Researcher: The binder covers a mostly helical surface of a winged helix DNA-binding domain-containing protein from Chloroflexota.

The target sequence is MNEDWRTLTDVDKLIHEPSRLMILTILVSVEKADFVYLQRETGLTRGNLSVHLTKLSEAGYIDIQKTFNGKVPQTICQITDTGKQAFLRYREYLKSVVEKISTSG

The starting 93-residue minibinder is MSKDAKVIKEMLEILIEDVDELEKVLSDDDDDDDDDDNKKKAAKIAKKYWNKAKKLFEKNRKSMKSKVGEKALVHIMDLHEIVYDSFMELVKS

Predicted structure:
Amino acid sequence: MNEDWRTLTDVDKLIHEPSRLMILTILVSVEKADFVYLQRETGLTRGNLSVHLTKLSEAGYIDIQKTFNGKVPQTICQITDTGKQAFLRYREYLKSVVEKISTSG
Amino acid sequence: MSKDAKVIKEMLEILIEDVDELEKVLSDDDDDDDDDDNKKKAAKIAKKYWNKAKKLFEKNRKSMKSKVGEKALVHIMDLHEIVYDSFMELVKS
Repeated sequence: MNEDWRTLTDVDKLIHEPSRLMILTILVSVEKADFVYLQRETGLTRGNLSVHLTKLSEAGYIDIQKTFNGKVPQTICQITDTGKQAFLRYREYLKSVVEKISTSG
Repeated sequence: MSKDAKVIKEMLEILIEDVDELEKVLSDDDDDDDDDDNKKKAAKIAKKYWNKAKKLFEKNRKSMKSKVGEKALVHIMDLHEIVYDSFMELVKS
């Protein structure tokens, strides 16, 4: 009845966090955005946004490209296929929360 | 923080609280609780958070200044609807 796979379907803690969920929801909508755009759309401080983007990048959910627009440094973030699949799994997790009440299989 | 960002963040905080509170009800191992009581308690929580999210969405959707903010807000409402619909089906059946 209680299986290891239920533990493996526990919430993705990288996604189930208000700031990171906000970042992913935006990137699902636009595919890619630069740091300034994300900071404005999320309202996060520069430091907090940077930490969250790094965590998402380390998980493979986004790609971070550091480049230049003229002389101005630019950080471009793009959701990956892995990130899109993780977001879909998070949606499935939301559906699955109700199953913890049900005793019928 | 822009007005758009504040609305989006608040909508996501409501979603996170909703799911977290629902999980607490579902993880409560009180053996005396009947299954119907847990369903009613969960449905009440899901309805409470759905009403909060819906009010915030309706209040702000037309005043979003960013096209991306509007799309993000719609995506977030879809997440809220997933949770809400799942739990409302429990009380209908």

What lines that surface?

Modeller: Nonpolar side chains such as the target's M22, L94, V98 and I101, bordered by its polar H16, E41 and R91. The binder meets them mainly with helices 1 and 3. All structures and outcomes here are computed by a model, not measured.

Researcher: How does I16V, in binder helix 1, affect the favourability of binding?

Modeller: It goes up sharply in the prediction, so this becomes the parent. Valine rests against the target's H16 and P18 just as isoleucine does. The smaller side chain may fit more easily, but the contacts don't explain so large a gain.

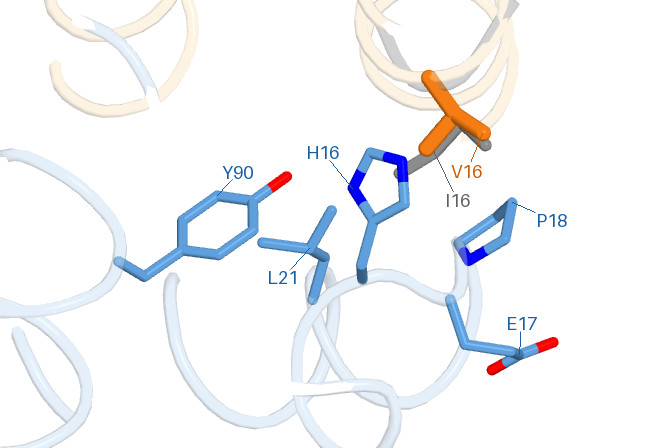
I16V near target H16 and P18, with the old side chain gray, the new one orange and target residues blue. Each close-up shows one of several predicted models, with close polar atoms joined by dashes; a bond that most other predictions lack is treated as absent in the text.

Researcher: Does V83I, in helix 3, raise, lower or preserve binding?

Modeller: It lowers predicted binding, so valine stays. Both residues contact target L94, and although binder L22 gains target V97, the added methyl finds no new partner.

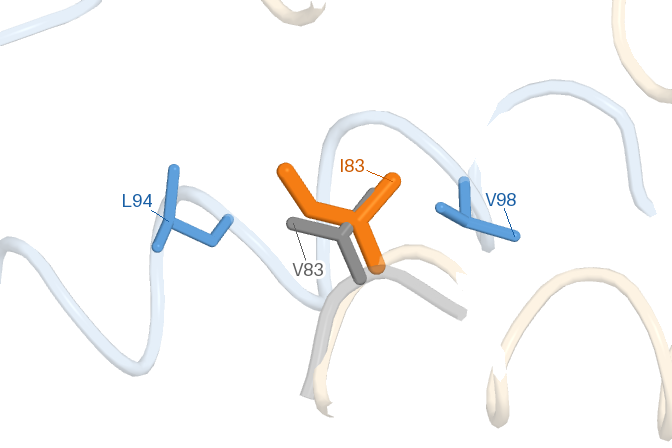
V83I beside target L94 and V98.

Researcher: Does I76F make the binder stick better?

Modeller: No, predicted binding is far worse. Isoleucine lies against target T25, whereas the variant cannot be placed reliably. The ring is probably too bulky there.

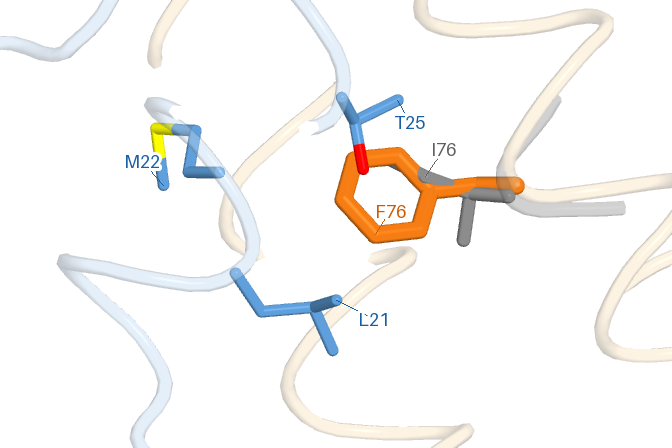
I76F with target L21, M22 and T25.

Researcher: Any penalty from E23A?

Modeller: Yes, a large predicted penalty. The helix 1 glutamate hydrogen-bonds to target Y93 and forms a salt bridge with target K100. Alanine can do neither and only grazes the surface, which likely explains the loss.

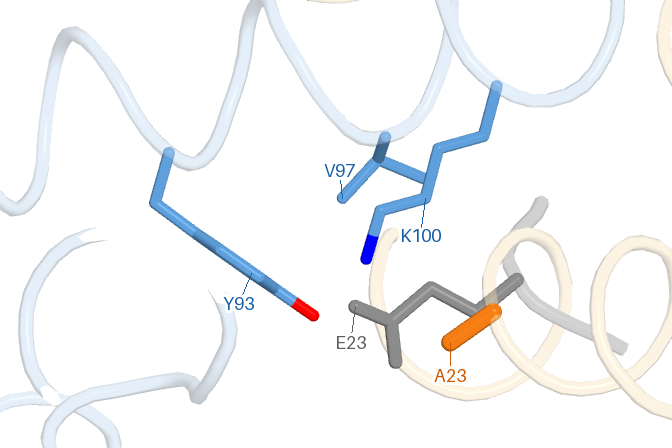
E23A with target Y93, V97 and K100.

Researcher: How does binding respond to E23H, D28N, A72L and V83A together?

Modeller: It goes down steeply in the model. Binder L72 gains target T25 and I26, but H23 loses the glutamate's polar bonds and A83 hardly reaches target L94. Loop position 28 has no lasting contact either way. The damage at 23 echoes E23A, though no substitution is isolated.

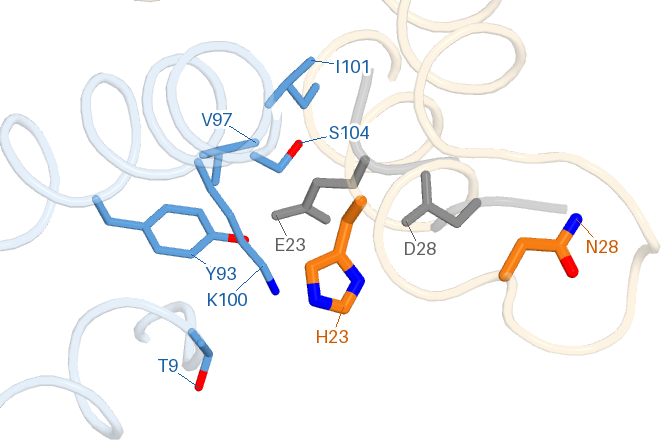
E23H and D28N with target residues including Y93 and K100.

Researcher: Does I82W strengthen, weaken or preserve binding?

Modeller: It weakens predicted binding greatly. Isoleucine nestles among the target's R91, L94 and K95. Tryptophan leaves the binding mode uncertain, perhaps because its rigid rings cannot fit that space.

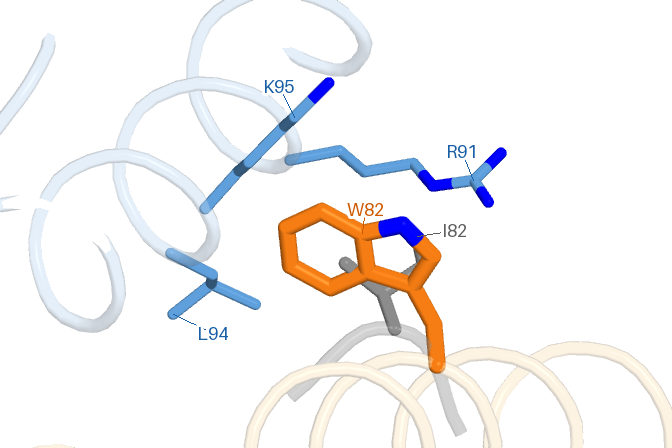
I82W with target R91, L94 and K95.

Researcher: Does L79M help the binder hold on?

Modeller: Yes, it improves predicted binding and joins the parent. Methionine keeps leucine's contacts with target F87, R91 and L94 and adds Y90. Its longer, flexible chain plausibly fills this pocket better, although binder V68 loses target Y37.

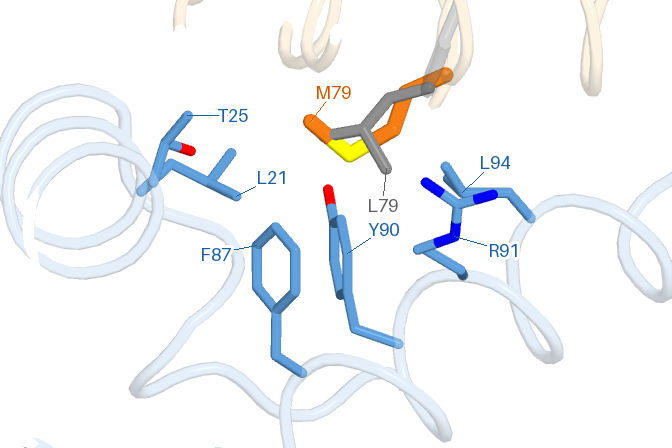
L79M among target F87, Y90, R91 and L94.

Researcher: Any cost to combining A5E, L15V, V16A and V19N?

Modeller: Yes, a heavy predicted cost, with no dependable placement. In the parent, these helix 1 positions touch the target's T42, Y90, H16 and P18. Shrinking nonpolar side chains while adding polar ones may undermine that face, but the blame cannot be divided.

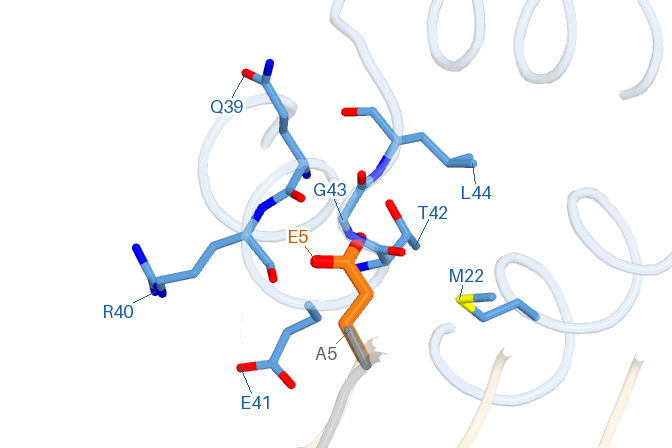
A5E near target E41, T42 and G43, with the variant overlaid on the earlier design's pose.

Researcher: What does G69L do to the favourability of binding?

Modeller: It goes up in the model, giving a new parent. Glycine makes no lasting contact, while leucine reaches target I26, and binder V68 gains target E41. Covering that nonpolar spot probably helps, and leucine also suits a helix better.

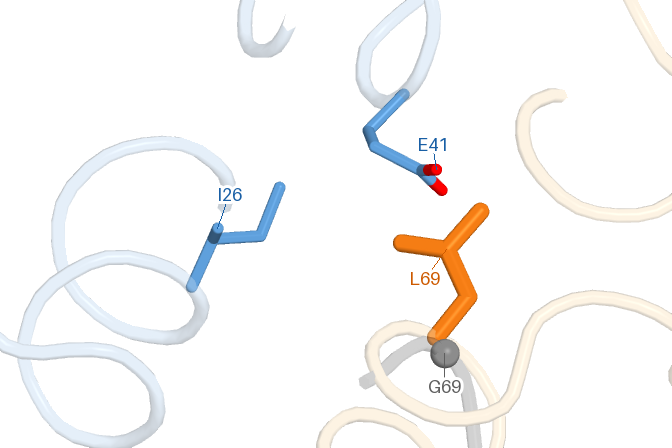
G69L with target I26 and E41.

Researcher: Does S86T raise, lower or preserve binding?

Modeller: It lowers predicted binding. Both side chains meet target V98, and binder L90 gains target S102, so the contacts offer no clear cause. Threonine's branch may sit awkwardly in helix 3.

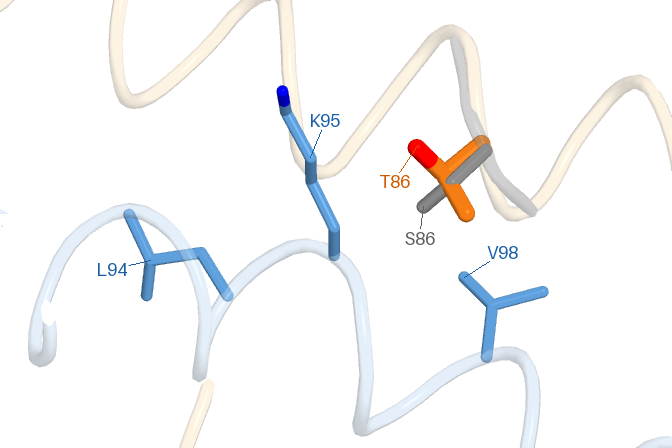
S86T with target L94, K95 and V98.

Researcher: Does V83I make the present parent stick better?

Modeller: No, predicted binding stays roughly where it is, and valine remains. Position 83 still meets target L94, with contacts gained and lost elsewhere. The earlier penalty apparently depends on the surrounding design.

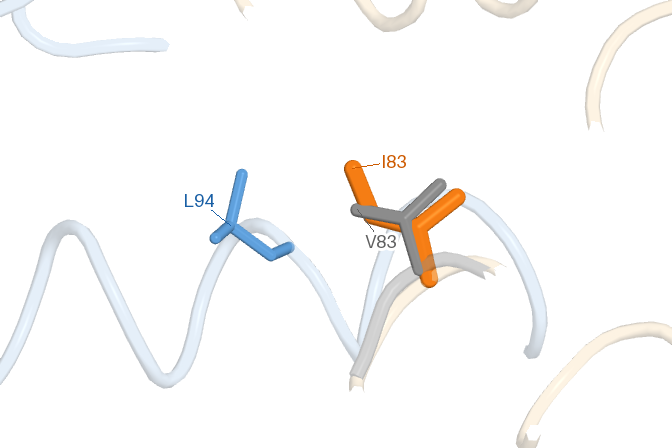
V83I beside target L94.

Researcher: Any penalty from L69K?

Modeller: Yes, a predicted penalty. Lysine forms a salt bridge with target E41 but gives up target I26. An exposed charge pair seems to be worth less here than nonpolar contact.

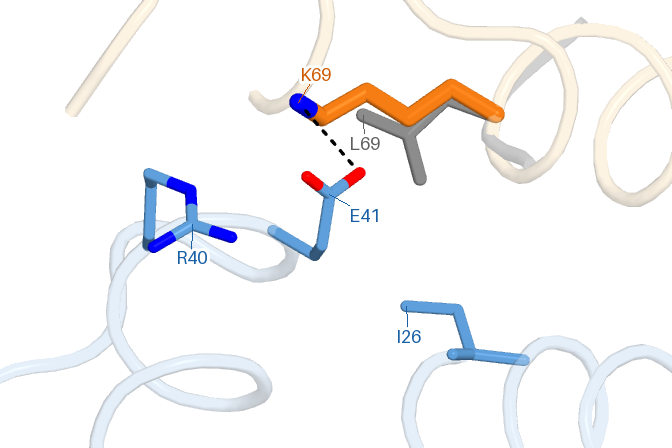
L69K with target I26, R40 and E41.

Researcher: How is binding affected by A5I, L69R, D78Q and S86W together?

Modeller: It goes down sharply in the prediction, and no trustworthy complex emerges. The set removes the leucine against target I26 and the salt bridge to target R91, while adding bulk near target T42 and V98. Any of these could contribute.

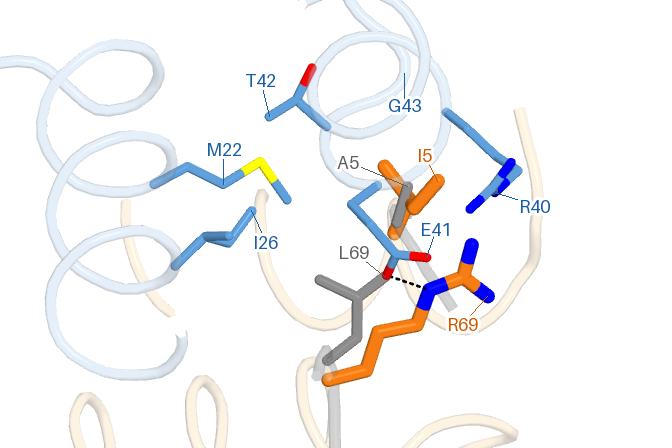
A5I and L69R with target residues including M22, I26 and T42.

Researcher: Does L22Y strengthen, weaken or preserve binding?

Modeller: It preserves predicted binding and isn't kept. Leucine merely brushes target V97 and I101, while tyrosine settles against both and V98. However, binder V68, M79 and F87 lose contacts, which may cancel the benefit.

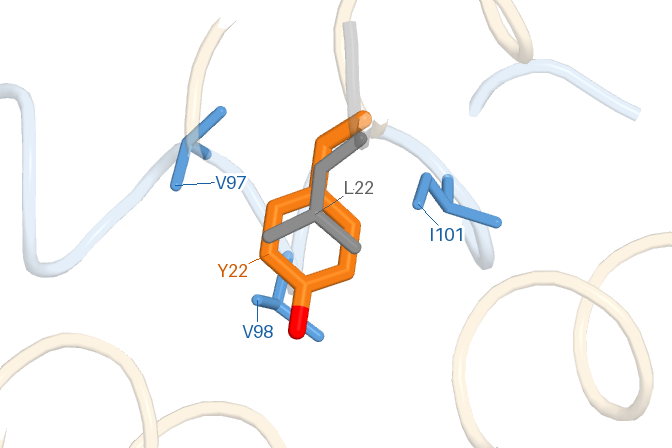
L22Y with target V97, V98 and I101.

Researcher: Does V19N alone improve the hold?

Modeller: No, it makes predicted binding worse. Asparagine keeps valine's contact with target H16 and adds a hydrogen bond to target Y93, but binder M79 loses target F87 and Y90. The new bond may not repay that loss and the cost of burying an amide.

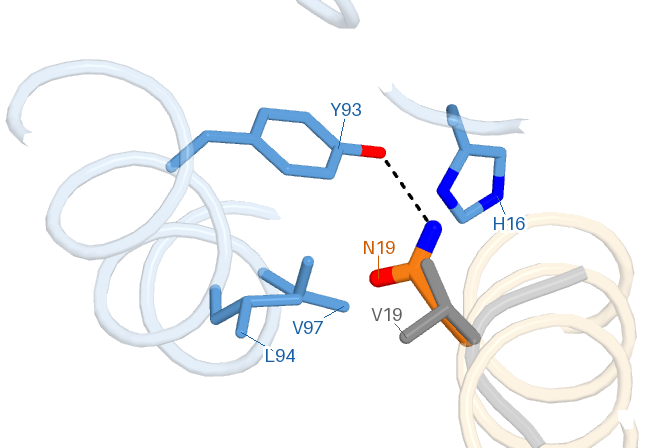
V19N with target H16, Y93, L94 and V97.

Researcher: Any penalty from N38L, A46I, V68T and H75I together?

Modeller: None; it's a predicted bonus, and the parent takes all four. From helix 2, L38 newly reaches target I101 and I46 skims target V98. In helix 3, T68 keeps target I26 and trades target V30 and E41 for a hydrogen bond to Y37, while I75 keeps target T25 and adds F87. Broader nonpolar coverage and that bond may both help, but the credit belongs to the set.

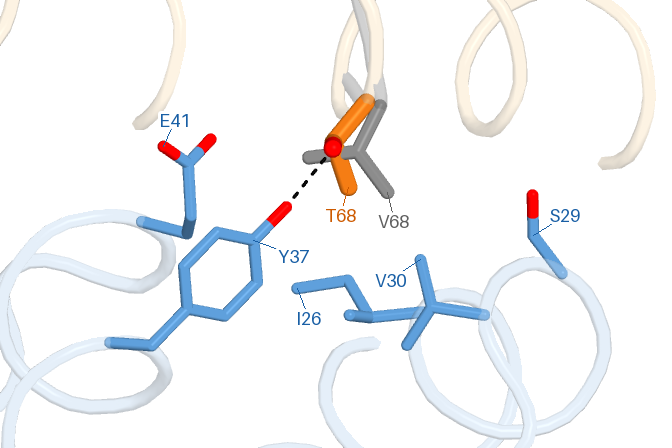
V68T with target residues including I26, V30 and Y37.

Researcher: How does A43G affect the favourability of binding?

Modeller: It is essentially unaffected in the model, so alanine stays. Neither residue at this helix 2 position keeps contact with the target.

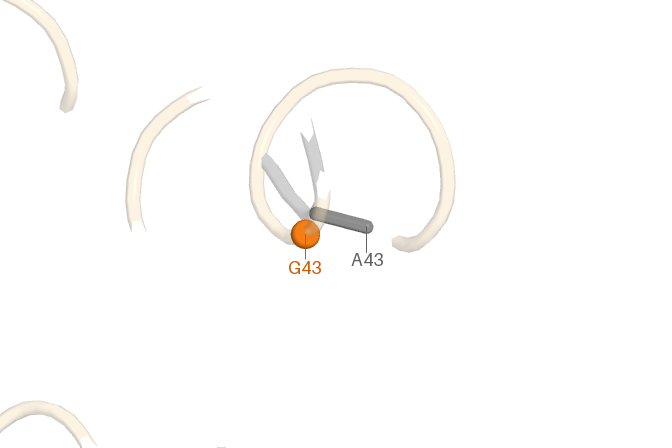
A43G, with no target residue close enough to be drawn.

Researcher: Which design is best overall?

Modeller: The one carrying I16V, N38L, A46I, V68T, G69L, H75I and L79M. It is predicted to bind far better than the start, with a confidently modelled interface.

Its sequence is MSKDAKVIKEMLEILVEDVDELEKVLSDDDDDDDDDDLKKKAAKIIKKYWNKAKKLFEKNRKSMKSKTLEKALVIIMDMHEIVYDSFMELVKS

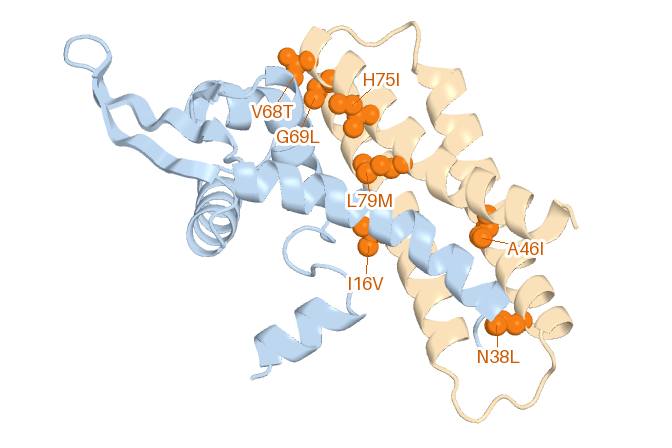
The final complex, with the target pale blue, the binder pale orange and side chains that differ from the start as orange spheres.

Researcher: What does this target want from a binder?

Modeller: The predictions favor closely fitted nonpolar side chains. On the binder, that means valine at 16 and 19 by target H16, leucine at 69 against target I26, and methionine at 79 reaching target F87 and Y90. Binder I76, I82 and V83 suit moderate aliphatic sizes, and 86 prefers serine to threonine. Binder L38, I46, T68 and I75 are supported as a group.

Among polar contacts, the predictions most clearly favor binder E23 facing target Y93 and K100. The best design also pairs binder D20 with target H16 and binder D78 with target R91, though neither is tested alone. Avoid large aromatic rings at 76 and 82, removing the acid at 23, and giving up nonpolar side chains at 19 or 69 just to gain a hydrogen bond or salt bridge.